User: What is the target, and where does the binder sit on it?

The target is a bacterial PPC domain-containing protein, possibly just one domain of it, with this sequence: MFYANIKNNKYLIRLERGEEVNTAIKDFCSKNSIKNAVFSGIGSIENPTLAHYKVNNRKYSEKILMGIFELTNLTGNVGICENELLVHSHISISDDQMNSFGGHLVRSTVSATAEIFLTDLGTSFLKSYNKQIGLKLWDLRPEKN

The starting design is an 85-residue minibinder: NADEEDRRYLKNRVKTLKQAMALLRRQIAEEEAAASEGGSEEAEKAIKELKQQLRDVKEFMASIRQEAKEELPSMSPEEIEEIFQ

Folding the sequences together gives this model.
């Protein structure tokens, strides 16, 4: 990967062919001591594994889409859960016929490039397991009343 | 270096697909175990779809393996085989 710090807490990141999107973001944040972040990007990916969460079952349904896709939107965040960086991303993609797909990104390989803008939030908020939803969520203070 | 970039690309593609296969195999095993306790038409359909996805990944892996042999002459057959092991 290539990157530049464009201002204190803001980064431009360019992923190369063969990098895995979530792992690359996790590794970048680890190397730069970033504990909480938000990011967005565009690019080209191949063979994504997408997921959809069902709250009633506490389970993801997962599907692999074979082929090369336009990454029309990558959006996500990074947090700390149980002393480990957790990358959470969702994507929108299109095939060569302009059909669109999307979901929670489990994994995907960069097929040409991915260009990502990442903001370090400069906080230490934690993610924790929420029993009611069954997911690891930012542990934030509820609004009173 | 183009040869290193091509090798890295192949290694990472194969790694991602191996992780997908491992997940699919686990999902199939979980569905088959649940179905043996009380099978349904929906469970059988889910297992069939998961097995089809696993076949699709295997076929793509085989196509990548063949492409590497034809298009990456700087890699020995042993190097290619190691990546797919």
């Amino acid at each position: 990967m290539f990157y530049a710090n464009i201002k204190n807490n803001k980064y431009l990141i360019r992923l190369e062919r063969g990098e895995e999107v979530n792992t690359a973001i996790k590794d970048f944040c680890s190397k730069n001591s970033i504990k909480n972040a938000v990011f967005s990007g565009i690019g080209s990916i191949e063979n994504p594994t997408l997921a959809h969460y069902k709250v009633n079952n506490r389970k993801y349904s997962e599907k692999i889409l074979m082929g090369i896709f336009e990454l029309t939107n990558l959006t996500g965040n990074v947090g700390i859960c149980e002393n480990e960086l957790l990358v959470h991303s969702h994507i929108s993609i299109s095939d060569d016929q302009m059909n669109s797909f999307g979901g929670h990104l489990v994994r995907s390989t960069v097929s040409a490039t991915a260009e990502i803008f990442l903001t370090d939030l400069g906080t230490s908020f934690l993610k924790s397991y929420n029993k009611q939803i069954g997911l690891k969520l930012w542990d934030l203070r509820p609004e009173k009343n | 270096n183009a040869d290193e970039e091509d090798r890295r690309y192949l290694k990472n593609r194969v790694k991602t697909l191996k992780q997908a296969m491992a997940l699919l195999r686990r999902q199939i095993a979980e569905e088959e175990a649940a179905a043996s306790e009380g099978g349904s038409e929906e469970a059988e359909k889910a297992i069939k779809e998961l097995k089809q996805q696993l076949r699709d990944v295997k076929e793509f892996m085989a196509s990548i393996r063949q492409e590497a042999k034809e298009e990456l002459p700087s890699m020995s057959p042993e190097e290619i085989e190691e990546i797919f092991q």

Model: The site combines strands and loops of the target. The strands supply Glu46, Thr49, Glu62, Ile64, Ile68 and Val106 through Thr109, and the loops supply Glu16 through Glu20, Asn47 and Leu65 through Gly67. All structures and binding effects here come from computer prediction, not from experiments.

User: Each trial makes replacements in the parent, the best binder so far. How does trial 1 fare, with R13Y and L23W in the first helix?

Model: The starting design has no reliable placement on the target, so Arg13 and Leu23 have no known partners. The pair is predicted to be damaging. The variant is also unplaced, leaving no contacts to explain the loss.

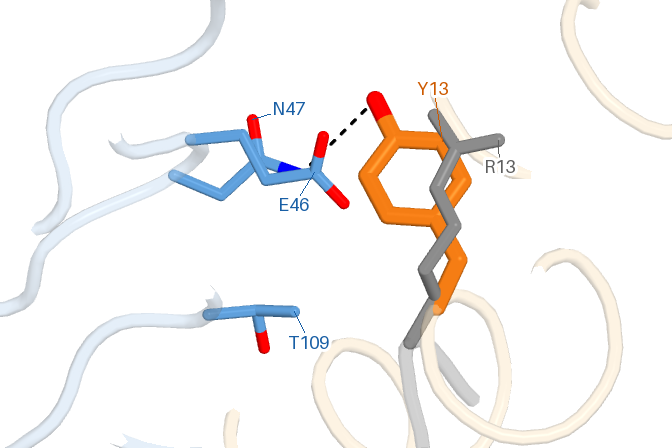
R13Y is shown near the target's Glu46, Asn47 and Thr109, with the old side chain gray, the new one orange and target residues blue. Dashes in these pictures mark polar contacts in a single prediction; the discussion ignores those that don't recur across predictions.

User: What does N12P do in trial 2?

Model: The binder's Asn12 has no assignable contacts yet. Computed binding stays about level, and the parent is kept. Proline usually strains a helix, but with neither design dependably docked, this says little about the position.

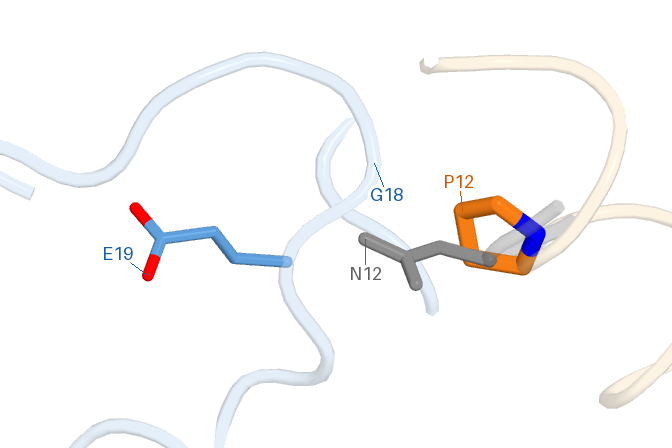
N12P is shown beside the target's Gly18 and Glu19.

User: And Y9H with L17F in trial 3?

Model: Tyr9 and Leu17, both in the binder's first helix, also lack known partners. Computed binding goes down. The placement remains uncertain, so the cause is unclear.

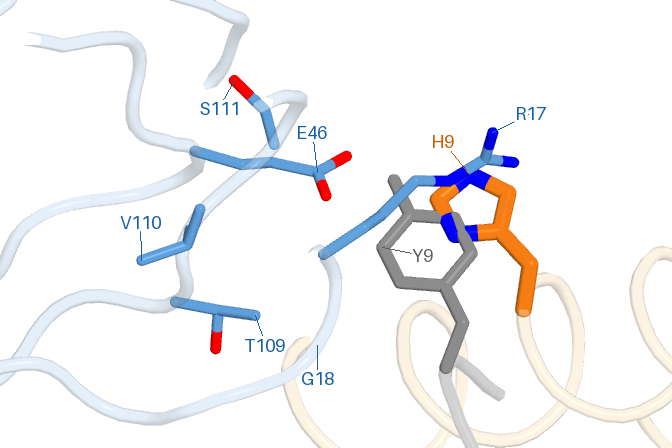
Y9H is shown near the target's Arg17, Gly18 and Glu46.

User: Trial 4 combines R8K, Y9V and D56K. What happens?

Model: These span both helices of the still unplaced parent. The set is predicted to be tolerated, without displacing the parent. A definite pose does appear: Val9 rests on the target's Arg17 and Gly18, Lys56 grazes its Met66, and Lys8 finds no lasting partner. Those contacts bring no clear predicted gain.

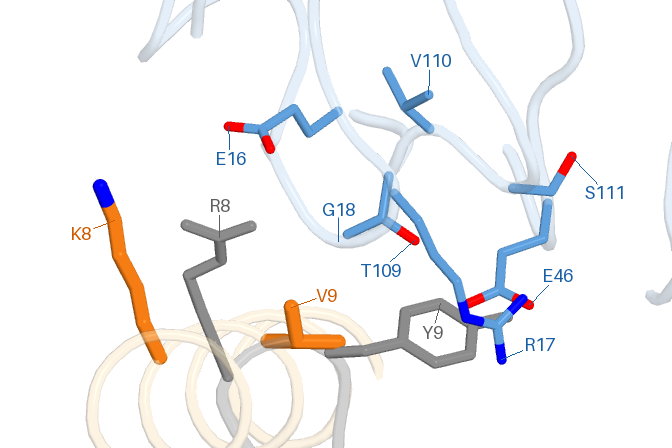
Y9V and R8K are shown near the target's Glu16, Arg17, Gly18 and Glu46.

User: What about A20I in trial 5?

Model: Ala20 is a small first-helix residue with no established contact. The replacement is predicted to be advantageous and is carried forward. The binder now has a defined placement, with Ile20 lightly touching the target's Ile64. A larger nonpolar side chain may help seat the helix, though so light a contact hardly explains the whole effect.

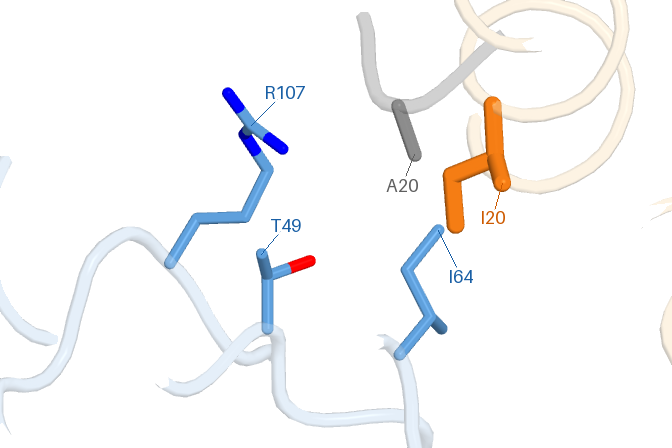
A20I is shown with the target's Thr49, Ile64 and Arg107.

User: How does F60I fare in trial 6?

Model: Phe60, in the binder's second helix, lies against the target's Glu46, Asn47, Met66 and Gly67. Isoleucine there is predicted to destabilize the complex, and the placement becomes unreliable. A branched side chain probably cannot cover the surface that a flat ring does, especially over glycine, which leaves its backbone exposed.

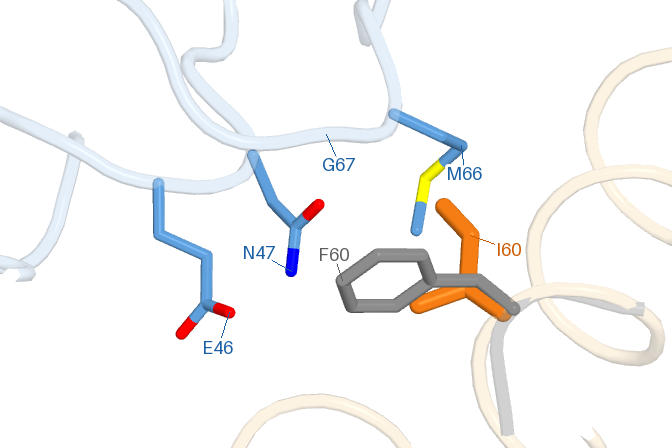
F60I, laid onto the parent's pose, is shown with the target's Glu46, Asn47, Met66 and Gly67.

User: Trial 7 makes Y9L, I20W and Q53L. What follows?

Model: In the parent, Tyr9 rests on the target's Arg17 and Gly18, Ile20 brushes its Ile64, and Gln53 hydrogen-bonds to that isoleucine's backbone. The result is a large predicted loss, with no dependable pose. Leucine cannot make the glutamine's hydrogen bond, and tryptophan may crowd position 20, but their effects cannot be separated from that of Y9L.

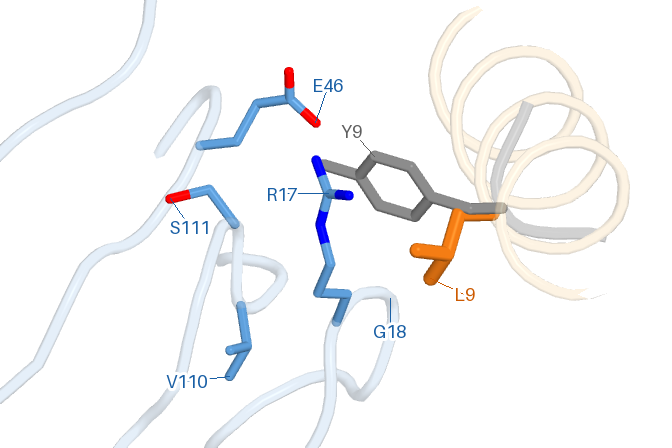
Y9L, laid onto the parent's pose, is shown with the target's Arg17, Gly18 and Glu46.

User: And I20L with D56P in trial 8?

Model: The binder's Ile20 and Asp56 lightly touch the target's Ile64 and Met66, respectively. Together the replacements are predicted to be damaging, and the docking becomes uncertain. Proline may distort the second helix, so leucine at position 20 cannot be judged on its own.

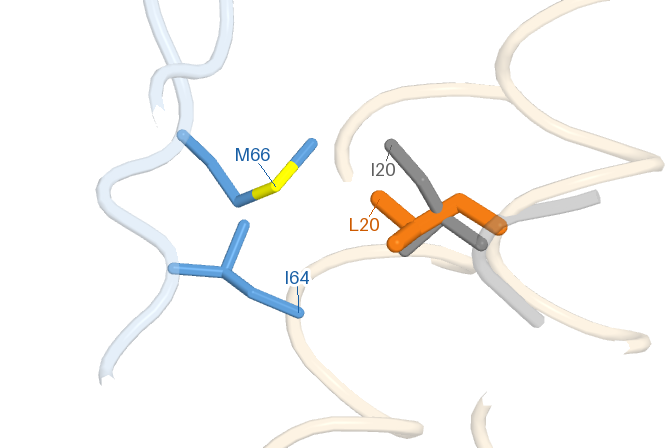
I20L is shown beside the target's Ile64 and Met66.

User: What does F60W do in trial 9?

Model: It replaces the ring lying on the target's Glu46, Asn47, Met66 and Gly67. Computed binding goes up, and this becomes the parent. Trp60 contacts the last three and reaches the target's Ile68. Elsewhere, the binder's Arg8 gains a salt bridge to the target's Glu16, and Tyr9 meets its Glu46 with a hydrogen bond. With isoleucine below phenylalanine and tryptophan above it, this patch appears to favor a broad aromatic face.

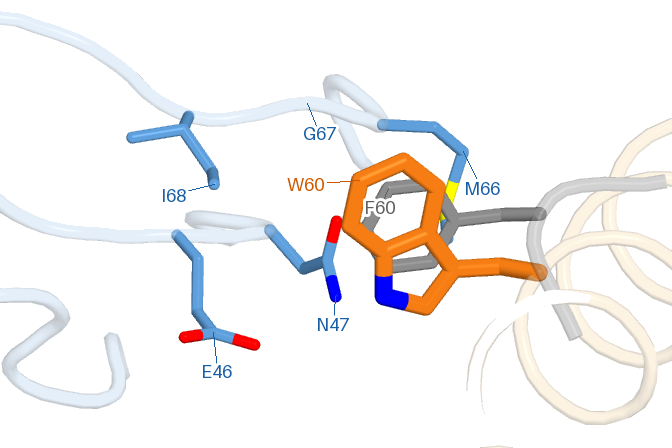
F60W is shown with the target's Glu46, Asn47, Met66, Gly67 and Ile68.

User: Trial 10 brings Y9M, T16N and Q19F. How do they fare?

Model: Tyr9 contacts the target's Arg17, Gly18 and Glu46, hydrogen-bonding to the last. Thr16 skims the target's Thr109, and Gln19 has no consistent partner. The set is predicted to stabilize the complex, and all three are kept.

The binder shifts. Met9 retains the target's Arg17, while Phe19 settles against its Thr49, Val106 and Arg107. Asn16 touches the target's Thr109 and hydrogen-bonds to its Arg107 and Asn47 backbone, and Asn12 bonds to its Gly18 backbone. These additions plausibly outweigh losses such as the binder's Arg8 salt bridge, though no single replacement can take the credit.

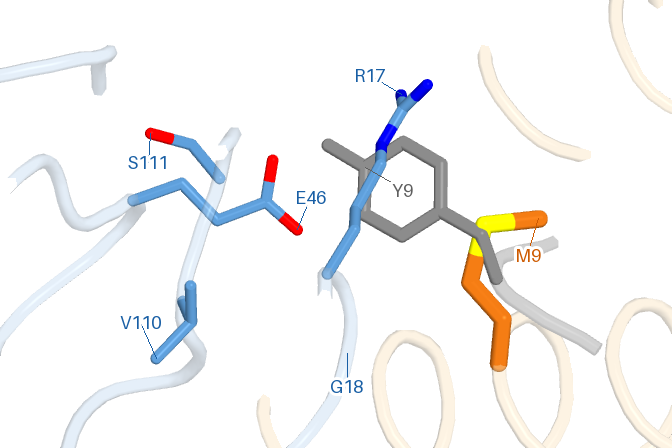
Y9M is shown with the target's Arg17, Gly18 and Glu46.

User: What about N16T, Q53E and E67D in trial 11?

Model: Asn16 holds those hydrogen bonds, Gln53 grazes the target's Ile64, and Glu67 forms a salt bridge with its Arg17. Computed binding goes down sharply, and no trustworthy pose remains. Threonine lacks the amide and aspartate has less reach than glutamate, so either could contribute, as could the new charge at position 53.

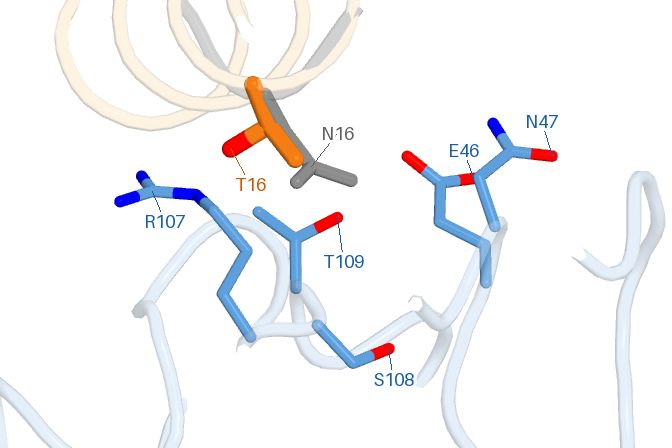
N16T, laid onto the parent's pose, is shown with the target's Asn47, Arg107 and Thr109.

User: And N16D with E67Q in trial 12?

Model: The same Asn16 hydrogen bonds and Glu67 salt bridge are involved. The pair is predicted to be severely damaging, leaving the binder unplaced. Aspartate cannot donate a hydrogen bond as asparagine does, and glutamine lacks the charge that pairs with the target's Arg17. Either change, or both, could be responsible.

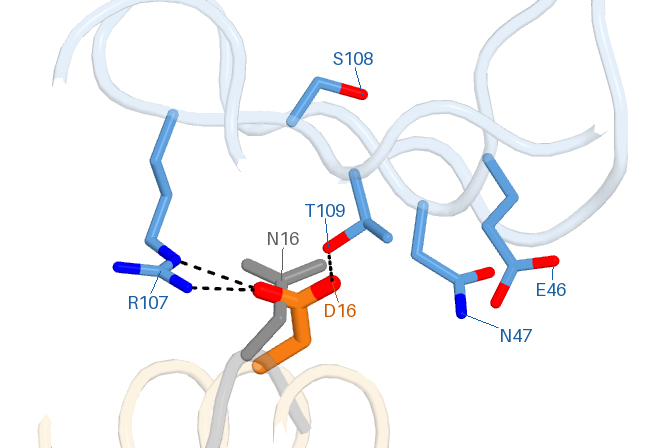
N16D is shown with the target's Glu46, Asn47, Arg107 and Thr109.

User: Trial 13 makes F19T and L23F. What happens?

Model: Phe19 covers the target's Thr49, Val106 and Arg107, and Leu23 lies against its Glu62 and Ile64. This is a predicted loss. Thr19 keeps only the Arg107 contact and Phe23 only Glu62, while the binder's Asn12 and Asn16 lose their hydrogen bonds. Poorer nonpolar packing may unseat the first helix.

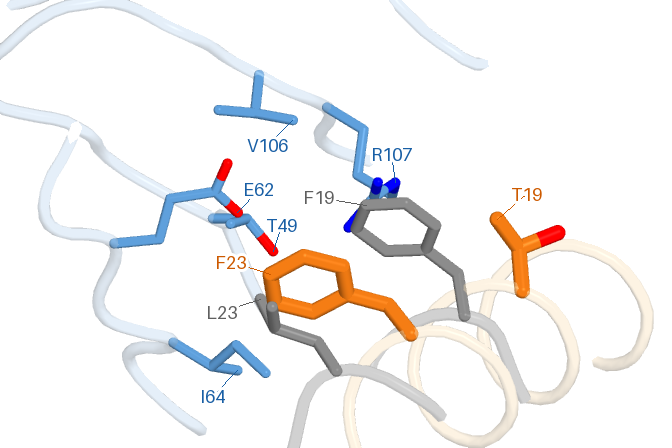
L23F and F19T are shown with the target's Thr49, Glu62, Ile64, Val106 and Arg107.

User: How do K15G and V57A fare in trial 14?

Model: Lys15 just reaches the target's Arg107, and Val57 rests on its Met66. The pair is predicted to be advantageous and enters the parent. The Gly15 backbone now hydrogen-bonds to Arg107, which loses its bond to the binder's Asn16. Ala57 still meets Met66, Ile20 joins it there, and Gln53 bonds to the target's Ile64 backbone. Smaller side chains may allow a closer fit, and removing a positive charge near arginine may help, but neither replacement is tested alone.

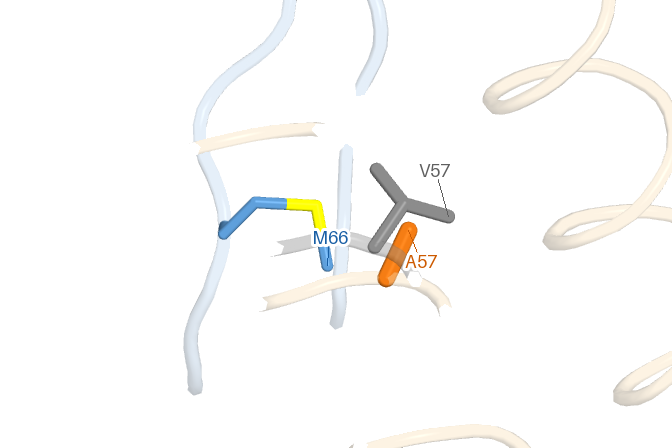
V57A is shown beside the target's Met66.

User: What about L17F, F19L and D56N in trial 15?

Model: Leu17 brushes the target's Asn47 and Met66, Asp56 brushes that same methionine, and Phe19 covers the target's Thr49, Val106 and Arg107. The combination is predicted to destabilize the complex greatly. With no credible pose, contacts cannot show which replacement matters most.

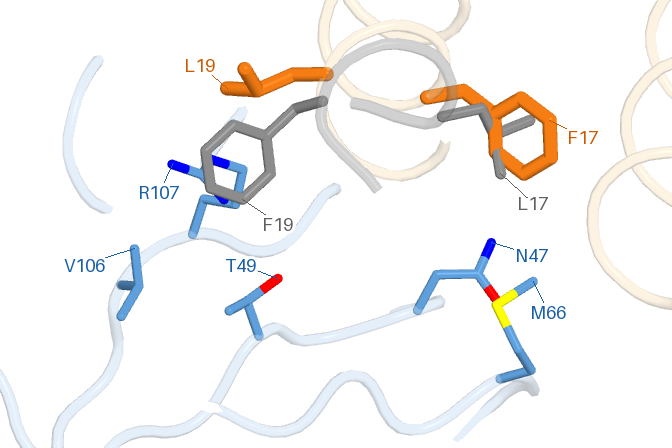
F19L and L17F are shown with the target's Asn47, Thr49, Met66, Val106 and Arg107.

User: And F19L alone, in trial 16?

Model: This isolates the ring on the target's Thr49, Val106 and Arg107. Computed binding goes down, though less than in trial 15. Leu19 touches only Arg107, and the binder's Gly15 loses its hydrogen bond. Like threonine, leucine seems unable to span the patch. The larger predicted loss in trial 15 suggests that L17F, D56N or both add harm.

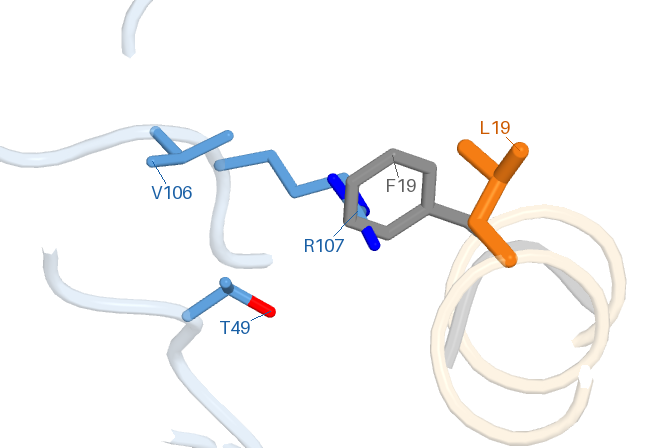
F19L is shown with the target's Thr49, Val106 and Arg107.

User: What does N12L do in trial 17?

Model: Asn12 hydrogen-bonds to the backbone of the target's Gly18. Leucine there is predicted to be damaging. It only skims the target's Gly18, Glu19, Glu20 and Thr109, and the target's Arg107 trades its bond to Gly15 for one to Asn16. Loose nonpolar contact is probably a poor substitute for a backbone hydrogen bond. Proline's tolerance earlier came in a design without a settled interface.

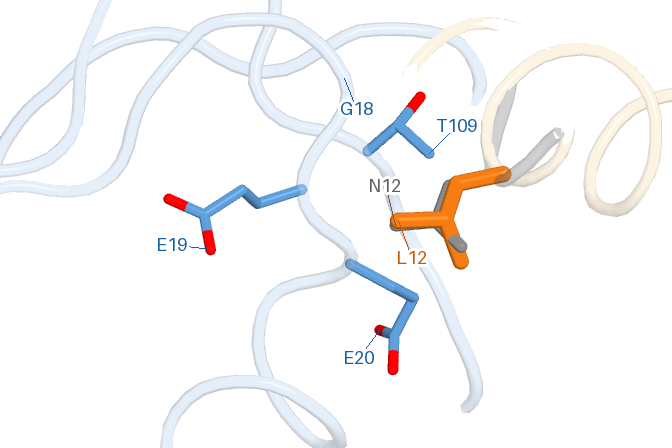
N12L is shown with the target's Gly18, Glu19, Glu20 and Thr109.

User: Trial 18 makes R26K and I64L. How does that go?

Model: Neither the binder's Arg26 nor its own Ile64 touches the target consistently. The pair yields a predicted gain and is carried forward. The new residues also make no lasting contact, but Arg8 gains a salt bridge to the target's Glu19, Met9 meets its Gly18 and Glu19, and Asn16 leaves its Thr109. The effect may be indirect, through the binder's own packing, since contacts at the replaced positions do not explain it.

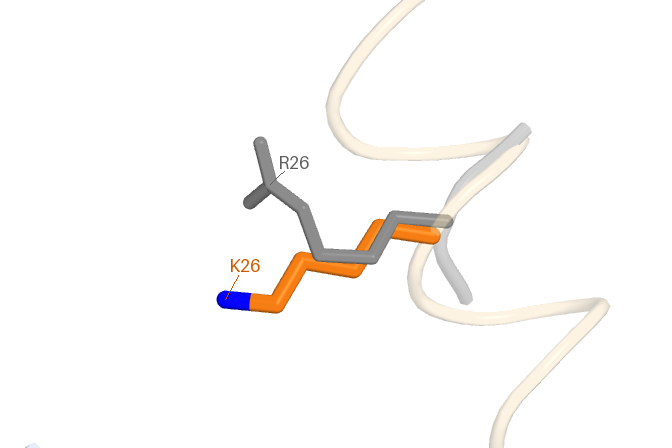
R26K is shown with no target residue close enough to be drawn.

User: And R13Q with L24H in trial 19?

Model: Arg13 forms a salt bridge with the target's Glu46 and lies against its Gly18 and Thr109, though close to the like-charged Arg17. Leu24 rests on the target's Ile64. The outcome is a large predicted loss, and the placement is no longer reliable. Giving up the salt bridge, putting a polar ring against isoleucine, or both, probably outweighs any relief from charge repulsion.

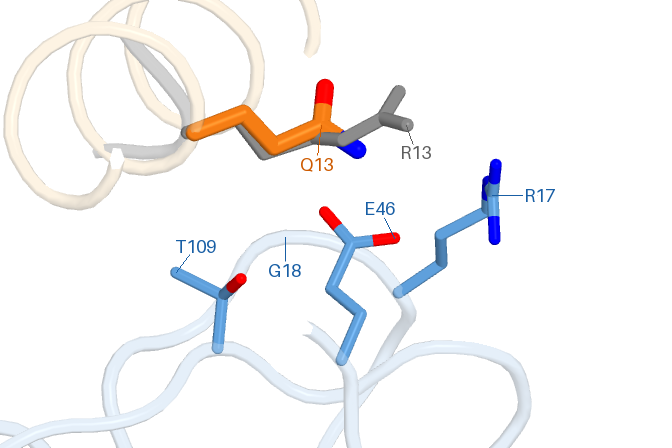
R13Q, laid onto the parent's pose, is shown with the target's Arg17, Gly18, Glu46 and Thr109.

User: Which design is best overall?

Model: The design from trial 18, carrying Y9M, K15G, T16N, Q19F, A20I, R26K, V57A, F60W and I64L. Its interface is confidently modelled, and its predicted binding is far better than the start's. Its sequence is: NADEEDRRMLKNRVGNLKFIMALLRKQIAEEEAAASEGGSEEAEKAIKELKQQLRDAKEWMASLRQEAKEELPSMSPEEIEEIFQ

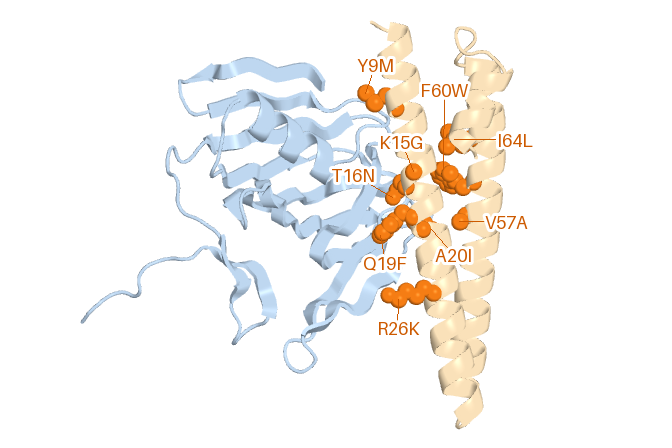
The final complex is shown with the target pale blue, the binder pale orange and the side chains that differ from the start as orange spheres.

User: What does this target want from a binder?

Model: The predictions favor two aromatic anchors: Phe19 over the target's Thr49, Val106 and Arg107, and Trp60 over its Glu46, Asn47, Met66, Gly67 and Ile68. Nearby, the binder's aliphatic Ile20, Leu23, Leu24 and Ala57 cover the patch formed by the target's Ile64 and Met66.

Around these, the favored design uses amides to bond to the target's backbone: Asn12 to Gly18, Asn16 to Asn47, Gln27 to Glu62 and Gln53 to Ile64. The binder's Gly15 offers its own backbone to the target's Arg107. Charges pair up too, with the binder's Arg8, Arg13 and Glu67 meeting the target's Glu19, Glu46 and Arg17, respectively.

Single replacements give the clearest support to Asn12, Phe19, Ile20 and Trp60, and argue against leucine at position 12 or 19 and isoleucine at 60. More tentatively, because the evidence comes from combined replacements, the predictions disfavor bulky rings at positions 17, 20, 23 and 24, proline at 56, and changes to Arg13, Asn16, Gln53 or Glu67.